Residue replacements in an antibody Fv designed against an Adlercreutzia CdiA protein

The target is the tRNA nuclease CdiA C-terminal domain-containing protein from Adlercreutzia.

Target sequence: MKSKGVIIIEPGVDVWPHEERTAEALAASGMTVRFLRRQEGDHIRTPDVVVDGERWEMKSPQSSDMDKVRKTLRSALGQSRNIIFDSRRIKGVPDFKIERELRKQAEAIRQIRRLVFVNKKREVIDIK

Starting heavy (HC) and light (LC) chains, each numbered sequentially: VH: QVQLVQSGAEVKKPGSSVKVSCRASGGTFSVYVISWVRQAPGQGLEWMGGILPELGLPHYAQKFQGRVTITADASTSTAYMELSSLRSEDTAVYYCARSRDESDIIYFLRGLYFDYWGQGTLVTVSS VL: AIRMTQSPSSVSASVGDRVTITCRASQSIGKYVAWYQQKPGKAPKLLIYSASNLHSGVPSRFSGSGSGTDFTLTISSLQPEDFATYYCQQTWSSPPTFGPGTKVDIK

The predicted pose of the binder on its target:
């Protein structure tokens, strides 16, 4: 029997709707996703995210410009070497193009330790 | 079908502890939050805490932090609630309840609503 | 913790009446509300979850509505078996908290 995925939102943590949708896809694949109160800095843009015991950075960009994928990944590296990229807010670009670009950038950017792609069909794909 | 069966009524003295059991049957135990909710005579409902048995992860309402211990034994599909340092105002019916239905995702600490309830255990604290 | 209030505290109504019970949260909680029915000496029974979704086996005369801070449970045609106390509960965050209850008496 497959273990159900779990979403844990610690008290007082604000989670954006798009972050919650990303977490739902990850949990549906059997992962445990924790949203933690940010401990450092005063920036409240995103909570700290832990997936299966490791810190991850979630990105859900809206731009349909594939040239911006590299920028998004490099911005995520400022927070974690483990990156979740969700395409569900990218309109007008099919997932196969986005996946291809993610695989290209994952090879080019050695600092990325892990890259997980959540596509428009809510599938969770290990890129790196 | 899911059933929650609780241990029988208890009479306790102030300062003692009580441990109430809740055995689940007819469904998967370890992947659902099991909560404890009490109701003093003539009063409303008060959540005390809950546990996600698969993770062994309890959470307690602030009011009961330090006095309540919630545990689960997945091998027997049984949850336990122990309340210590009992006072007369702890006289209540104690319910166990299962939260969330058969979805593929468990929300812990959000979306806790209780679809199945035990029959309740009356705990009377008197000298 | 999020405080829940209910109105009215009690109501007397006749069989066939439409009964409306309201619940208010101390902050916005989206649609994260459940409603329960409790008869004397019995455990609560879930009626409504997510503000408007009818739980399996609950008669269709029960309905729920609302979002944000204000929520309503409606019994469209009161039956003798609906004599009970009704509780709302926020499901938004821990600790889940209940309203004080609304007692429905049949005239």
């Amino acid at each position: 029997m497959k273990s159900k995925g779990v979403i844990i939102i610690e008290p007082g943590v604000d989670v954006w709707p798009h972050e919650e949708r990303t977490a739902e896809a990850l949990a549906a694949s059997g992962m445990t996703v924790r949203f933690l109160r940010r401990q450092e800095g005063d920036h409240i843009r995103t909570p700290d995210v832990v997936v299966d015991g490791e810190r991850w950075e979630m990105k859900s960009p809206q731009s349909s410009d594939m040239d911006k994928v590299r920028k998004t990944l490099r911005s995520a590296l400022g927070q974690s070497r483990n990156i979740i990229f969700d395409s569900r807010r990218i309109k007008g670009v099919p997932d196969f193009k986005i996946e291809r670009e993610l695989r290209k950038q994952a090879e080019a950017i050695r600092q990325i330790r892990r890259l997980v792609f959540v596509n428009k069909k809510r599938e969770v794909i290990d890129i790196k | 079908q899911v059933q929650l069966v609780q241990s029988g009524a208890e009479v306790k003295k102030p300062g003692s502890s009580v441990k109430v059991s809740c055995r689940a049957s007819g469904g998967t135990f370890s992947v659902y939050v099991i909560s404890w909710v009490r109701q003093a005579p003539g009063q409303g409902l008060e959540w005390m805490g809950g546990i996600l048995p698969e993770l062994g992860l309890p959470h307690y309402a602030q009011k009961f932090q330090g006095r309540v211990t919630i545990t689960a034994d997945a091998s027997t599909s049984t949850a336990y609630m122990e309340l210590s340092s009992l006072r007369s105002e702890d006289t209540a019916v104690y319910y166990c309840a299962r939260s969330r239905d058969e979805s593929d995702i468990i929300y812990f600490l959000r979306g806790l609503y209780f679809d199945y309830w035990g029959q309740g255990t009356l705990v009377t604290v008197s000298s | 913790a999020i405080r829940m209030t209910q109105s009215p505290s009690s109501v007397s109504a006749s069989v066939g009446d439409r009964v409306t019970i309201t619940c208010r949260a101390s902050q916005s909680i989206g649609k994260y509300v459940a409603w329960y029915q409790q008869k004397p000496g019995k455990a609560p029974k879930l009626l409504i979850y997510s503000a408007s979704n009818l739980h399996s086996g609950v008669p269709s005369r029960f309905s729920g509505s609302g979002s944000g801070t204000d929520f309503t449970l409606t019994i469209s045609s009161l039956q003798p078996e609906d004599f009970a106390t009704y509780y709302c509960q926020q499901t938004w965050s821990s600790p889940p908290t209940f309203g004080p209850g609304t007692k429905v008496d049949i005239k």

All structures and binding effects described here are predicted by computation, and none is measured.

The first variant replaces four HC residues: L to Q at position 57, I to F at 105, I to Q at 106 and R to I at 110. Their original contacts are unknown because the starting design cannot be placed reliably on the target. Predicted affinity is lower. Placement remains uncertain, so no structural explanation is available.

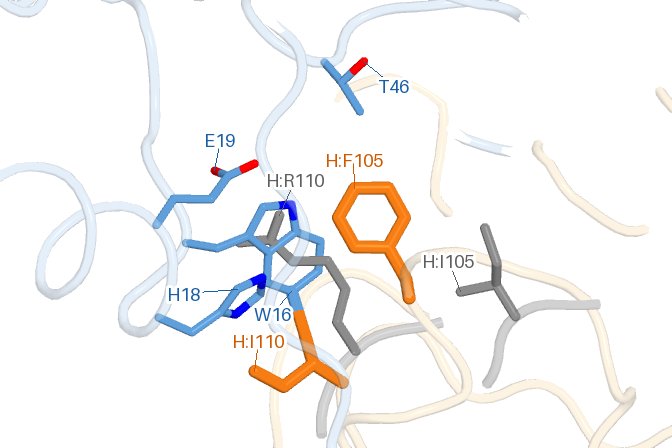
HC I to F at 105 and R to I at 110 near target W16, H18 and E19, with the old binder overlaid on the new pose (old side chains gray, new orange, target blue). Dashes in these pictures mark polar contacts in a single prediction; the discussion ignores those that don't recur across predictions.

Again from the starting design, E to R at HC position 54 accompanies G to R at LC position 30. The modelled interface improves greatly, and this variant becomes the baseline. In a now well-defined pose, HC R54 hydrogen-bonds to target S3 and the K4 backbone, while LC R30 grazes target V15, P17 and E20. Arginine's reach and hydrogen-bond donors may suit these sites, but neither replacement is tested alone.

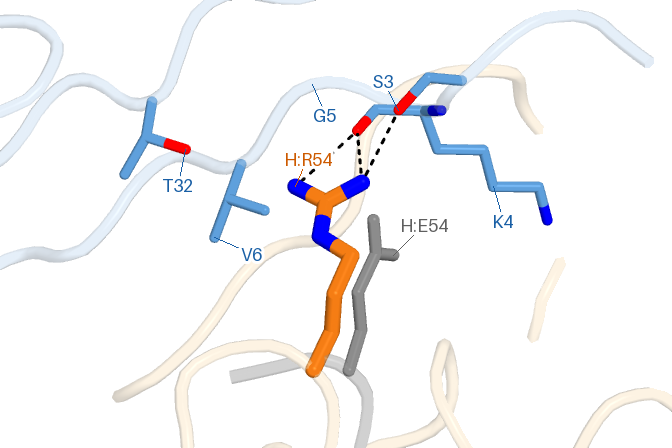
HC E to R at 54, with target S3, K4 and V6.

S to T at LC position 93 alters a residue in light contact with target P11 and G12. Predicted affinity is essentially unchanged, and serine stays. Threonine makes the same marginal contacts. Hydrogen bonds from HC F108 to target I9 and LC Y32 to target E20 disappear without evident cost.

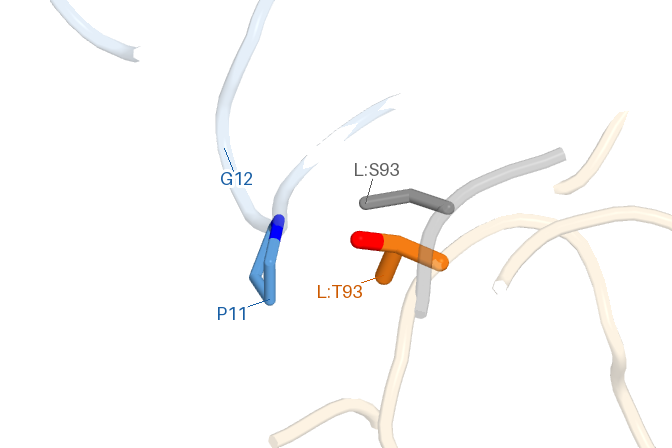
LC S to T at 93, with target P11 and G12.

I to V at HC position 105 shortens a side chain resting against target I7, E24, A27 and A28. The replacement is expected to help and is carried forward. Valine gives up I7 but keeps the other three, all helical. HC D104 gains a salt bridge to target R122, and HC Y107 and R110 gain hydrogen bonds to target E20 and the V13 backbone, respectively. The smaller residue may let the loop settle more favorably.

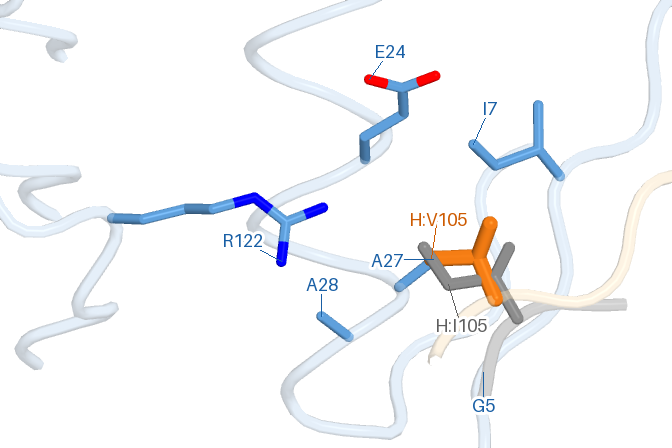
HC I to V at 105, with target I7, E24, A27 and A28.

Four HC replacements come together: R to N at position 54, H to M at 59, D to Y at 104 and R to I at 110. The old residues contact, respectively, the target's K4 backbone; P11; A28 and R122; and I9 and the V13 backbone. By the model, this variant is far less likely to bind. Its pose is no longer reliable, plausibly because several polar anchors vanish together.

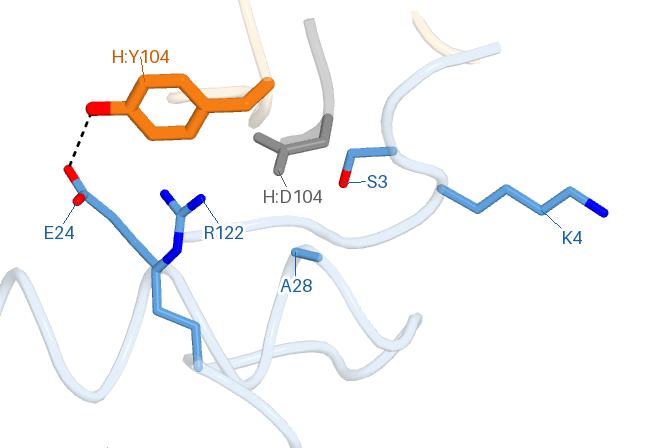
HC D to Y at 104, with target K4, A28 and R122.

R to G at HC position 110 removes the side chain that lies against target I9 and hydrogen-bonds to the V13 backbone. Predicted affinity is much lower. Glycine only brushes I9, and new contacts of HC Y107 with target I9 and LC R30 with target E20 do not compensate. Lost anchoring and added loop flexibility may both contribute.

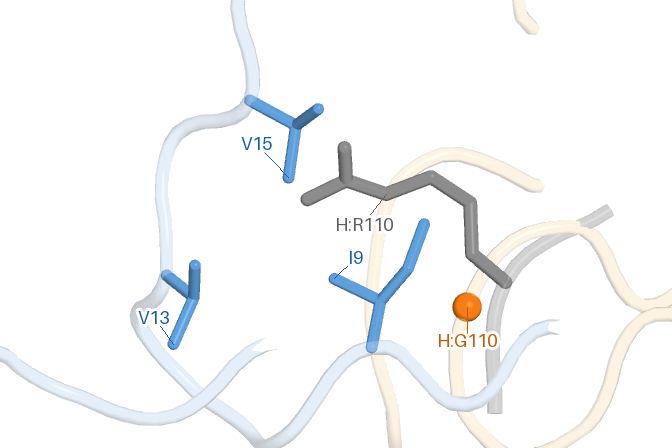
HC R to G at 110, with target I9, V13 and V15.

P to T at HC position 58 is combined with three LC replacements: K to S at 31, V to L at 33 and W to K at 92. Only LC W92 contacts the target, lightly, at D14 and V15. The modelled interface improves, and all four enter the baseline. LC K92 skims target D14, while the others still make no lasting contact. Elsewhere, HC R110 and LC R30 form salt bridges with target E20, and HC L57 meets target I8. HC Y107 loses its hydrogen bond to target E20, and HC F108 and L109 lose interactions with target I9. The benefit may come indirectly from charge pairing at E20, but no single replacement can be credited.

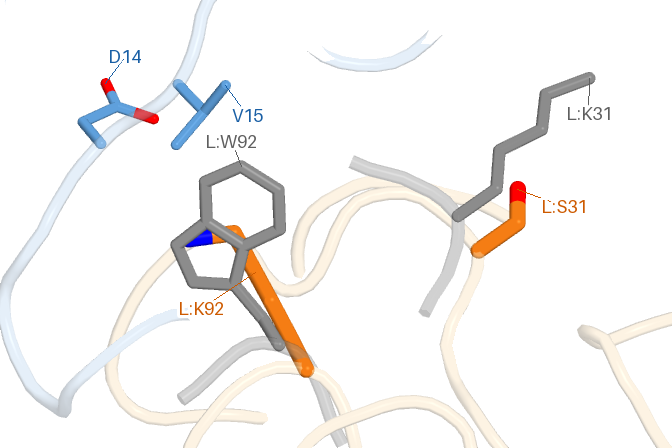
LC W to K at 92 and K to S at 31, with target D14 and V15.

N to S at LC position 53 changes a residue without persistent target contact. The replacement is expected to be neutral and is not kept. Serine also stays clear of the target, which probably explains the result.

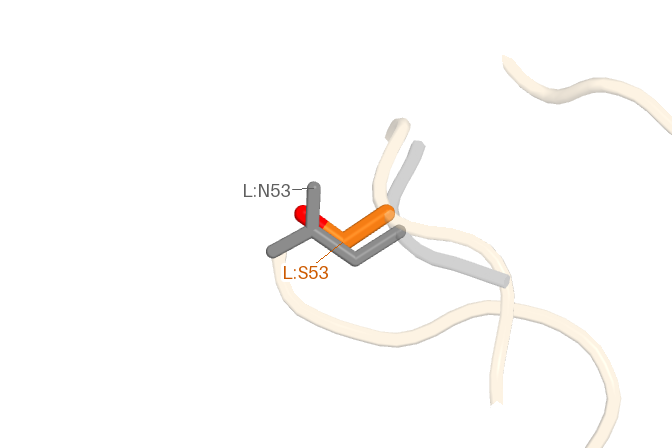
LC N to S at 53, with no target residue close enough to draw.

D to I at HC position 104 replaces the salt-bridge partner of target R122. The modelled interface deteriorates sharply. Isoleucine leans on target A28, but this nonpolar contact apparently cannot substitute for the charge pair.

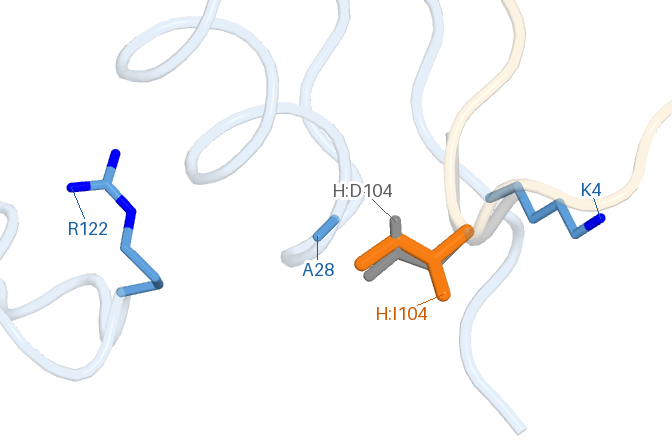
HC D to I at 104, with target K4, A28 and R122.

Another variant carries T to I at HC position 28, R to L at HC 54, Y to L at HC 107 and K to F at LC 92. Beforehand, HC T28 has no stable contact, HC R54 bonds to the target K4 backbone, and LC K92 grazes target D14. HC Y107 lies against target I7 and E24, hydrogen-bonding to the latter. Together the replacements are expected to hurt. HC I28 reaches target M1, HC L54 brushes target V6, HC L107 keeps only target I7, and LC F92 has no regular partner. Leucine side chains cannot supply the lost hydrogen bonds, a possible cause.

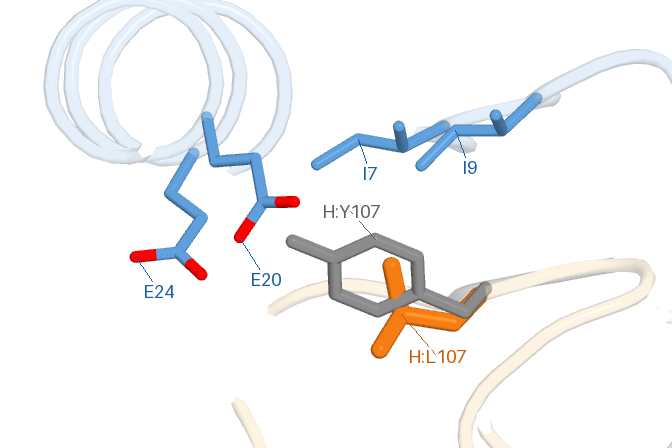
HC Y to L at 107, with target I7, I9, E20 and E24.

L to P at HC position 55 is paired with F to I at HC 108. The leucine contacts target V6, while the phenylalanine covers target I8 and shares a backbone hydrogen bond with I7. Predicted affinity falls steeply. HC I108 preserves those interactions and adds target V6, but HC P55 disengages, HC R54 loses its bond to target K4, and HC I106 leaves target V6. Proline may distort its loop, although its effect is not isolated.

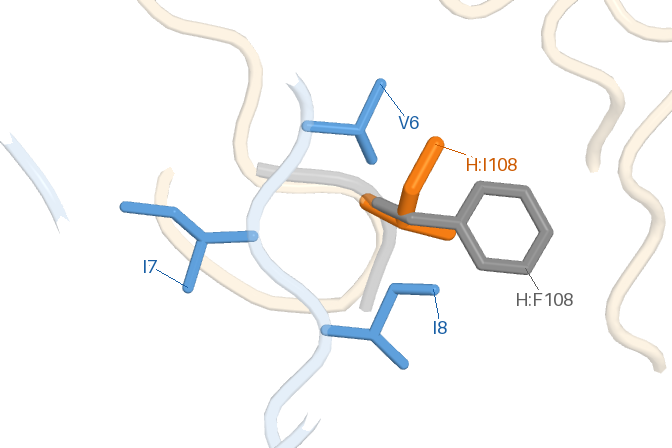
HC F to I at 108, with target V6, I7 and I8.

L to E at HC position 112, which has no regular target partner, accompanies S to T at LC position 94, which lightly touches target P11. The model finds binding about as likely as before, so the baseline stands. HC E112 remains unengaged, LC T94 sits more fully against target P11, and HC Y107 and F108 gain interactions with target I9, without evident net benefit.

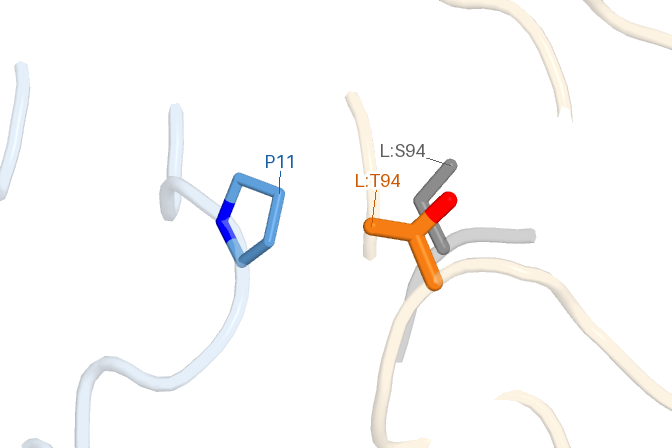
LC S to T at 94, with target P11.

F to Y at HC position 108 adds a hydroxyl to the ring beside target I8. The variant is less likely to bind, by the model. Both that contact and the backbone bond to target I7 persist, so the contacts do not explain the decline.

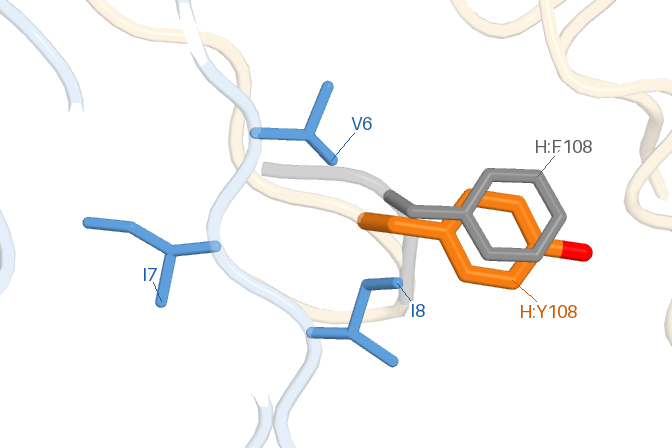
HC F to Y at 108, with target V6, I7 and I8.

The next variant combines S to R at HC position 103, D to S at HC 104, I to T at HC 106 and S to R at LC 93. In the baseline, the HC S103 backbone bonds to target K4, HC D104 pairs with target R122, and LC S93 skims target G12. HC I106 rests on target K4 and V6, with backbone bonds to G5 and I7. The combination is expected to hurt considerably. HC R103 keeps its backbone bond, and LC R93 contacts target G12 and forms a salt bridge with D14. However, HC S104 only grazes target K4 and A28, and HC T106 retains just the bond to target I7. These losses probably outweigh the new charge pair.

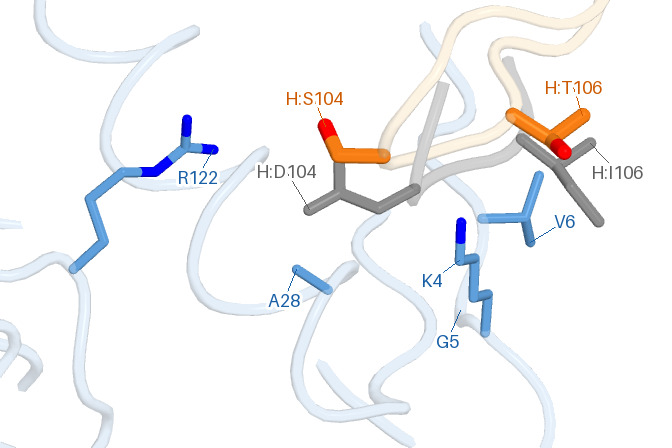
HC I to T at 106 and D to S at 104, with target K4, G5, V6 and R122.

Y to R at LC position 32 changes a residue in slight contact with target E20. The modelled interface deteriorates. LC R32 forms a salt bridge with E20, but LC R30 loses its own, and HC S103 loses its bond to target K4. The new arginine seems to displace an existing partner.

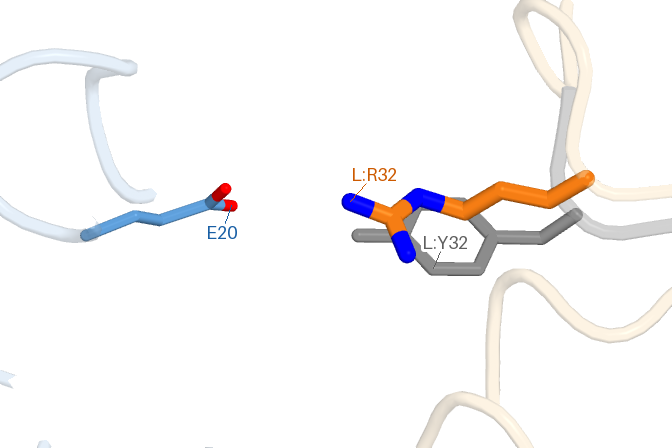
LC Y to R at 32, with target E20.

L to V at HC position 109 shortens a side chain lying against target I8. Predicted affinity is lower. Valine makes no sustained contact, suggesting that leucine's reach matters, even though HC Y107 and F108 gain interactions with target I9 and LC K92 pairs with target D14.

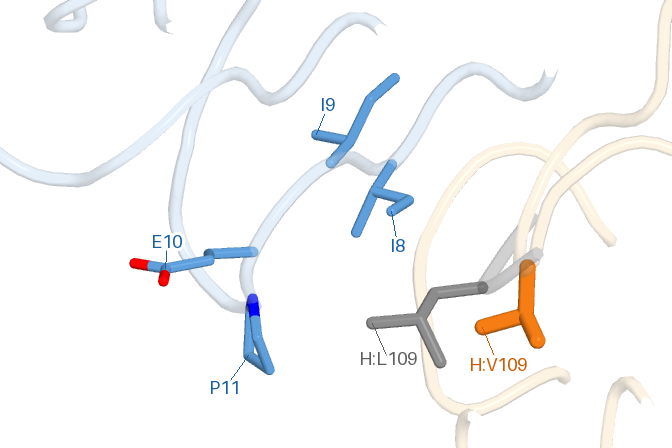
HC L to V at 109, with target I8, I9, E10 and P11.

The best design carries HC R54, T58 and V105 with LC R30, S31, L33 and K92. Its modelled interface is well defined and far better than the starting design's.

Final sequences: VH: QVQLVQSGAEVKKPGSSVKVSCRASGGTFSVYVISWVRQAPGQGLEWMGGILPRLGLTHYAQKFQGRVTITADASTSTAYMELSSLRSEDTAVYYCARSRDESDVIYFLRGLYFDYWGQGTLVTVSS VL: AIRMTQSPSSVSASVGDRVTITCRASQSIRSYLAWYQQKPGKAPKLLIYSASNLHSGVPSRFSGSGSGTDFTLTISSLQPEDFATYYCQQTKSSPPTFGPGTKVDIK

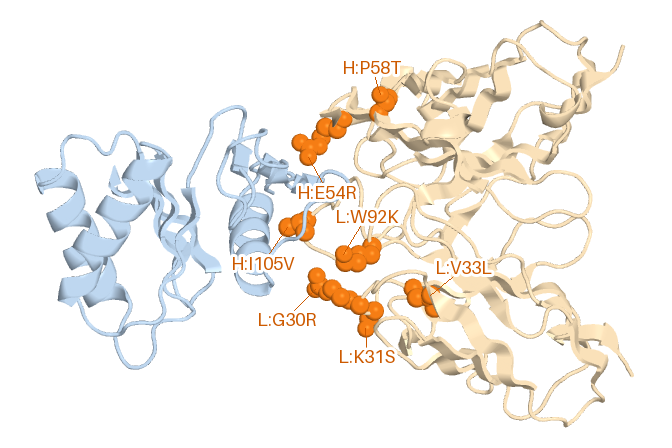
The final complex, with the target pale blue, the binder pale orange and side chains differing from the start as orange spheres.

The predictions favor a binder whose HC 106 and 108 pair backbone to backbone with target G5 and I7. Hydrophobic side chains cover this strand: HC L52, L55 and I106 at target V6, and HC L57, F108 and L109 at target I8. Against the target helix, compact valine is preferred to isoleucine at HC 105, and HC Y107 hydrogen-bonds to target E24. Around this core, the model favors aspartate at HC 104 for target R122, arginines at HC 110 and LC 30 for target E20, and arginine at HC 54 for the target K4 backbone. It disfavors removing HC D104 or R110, shortening HC L109, adding a hydroxyl to HC F108 and placing a competing arginine at LC 32. Proline at HC 55 and polar residues at HC 106 also look unfavorable, though they are tested only in combinations.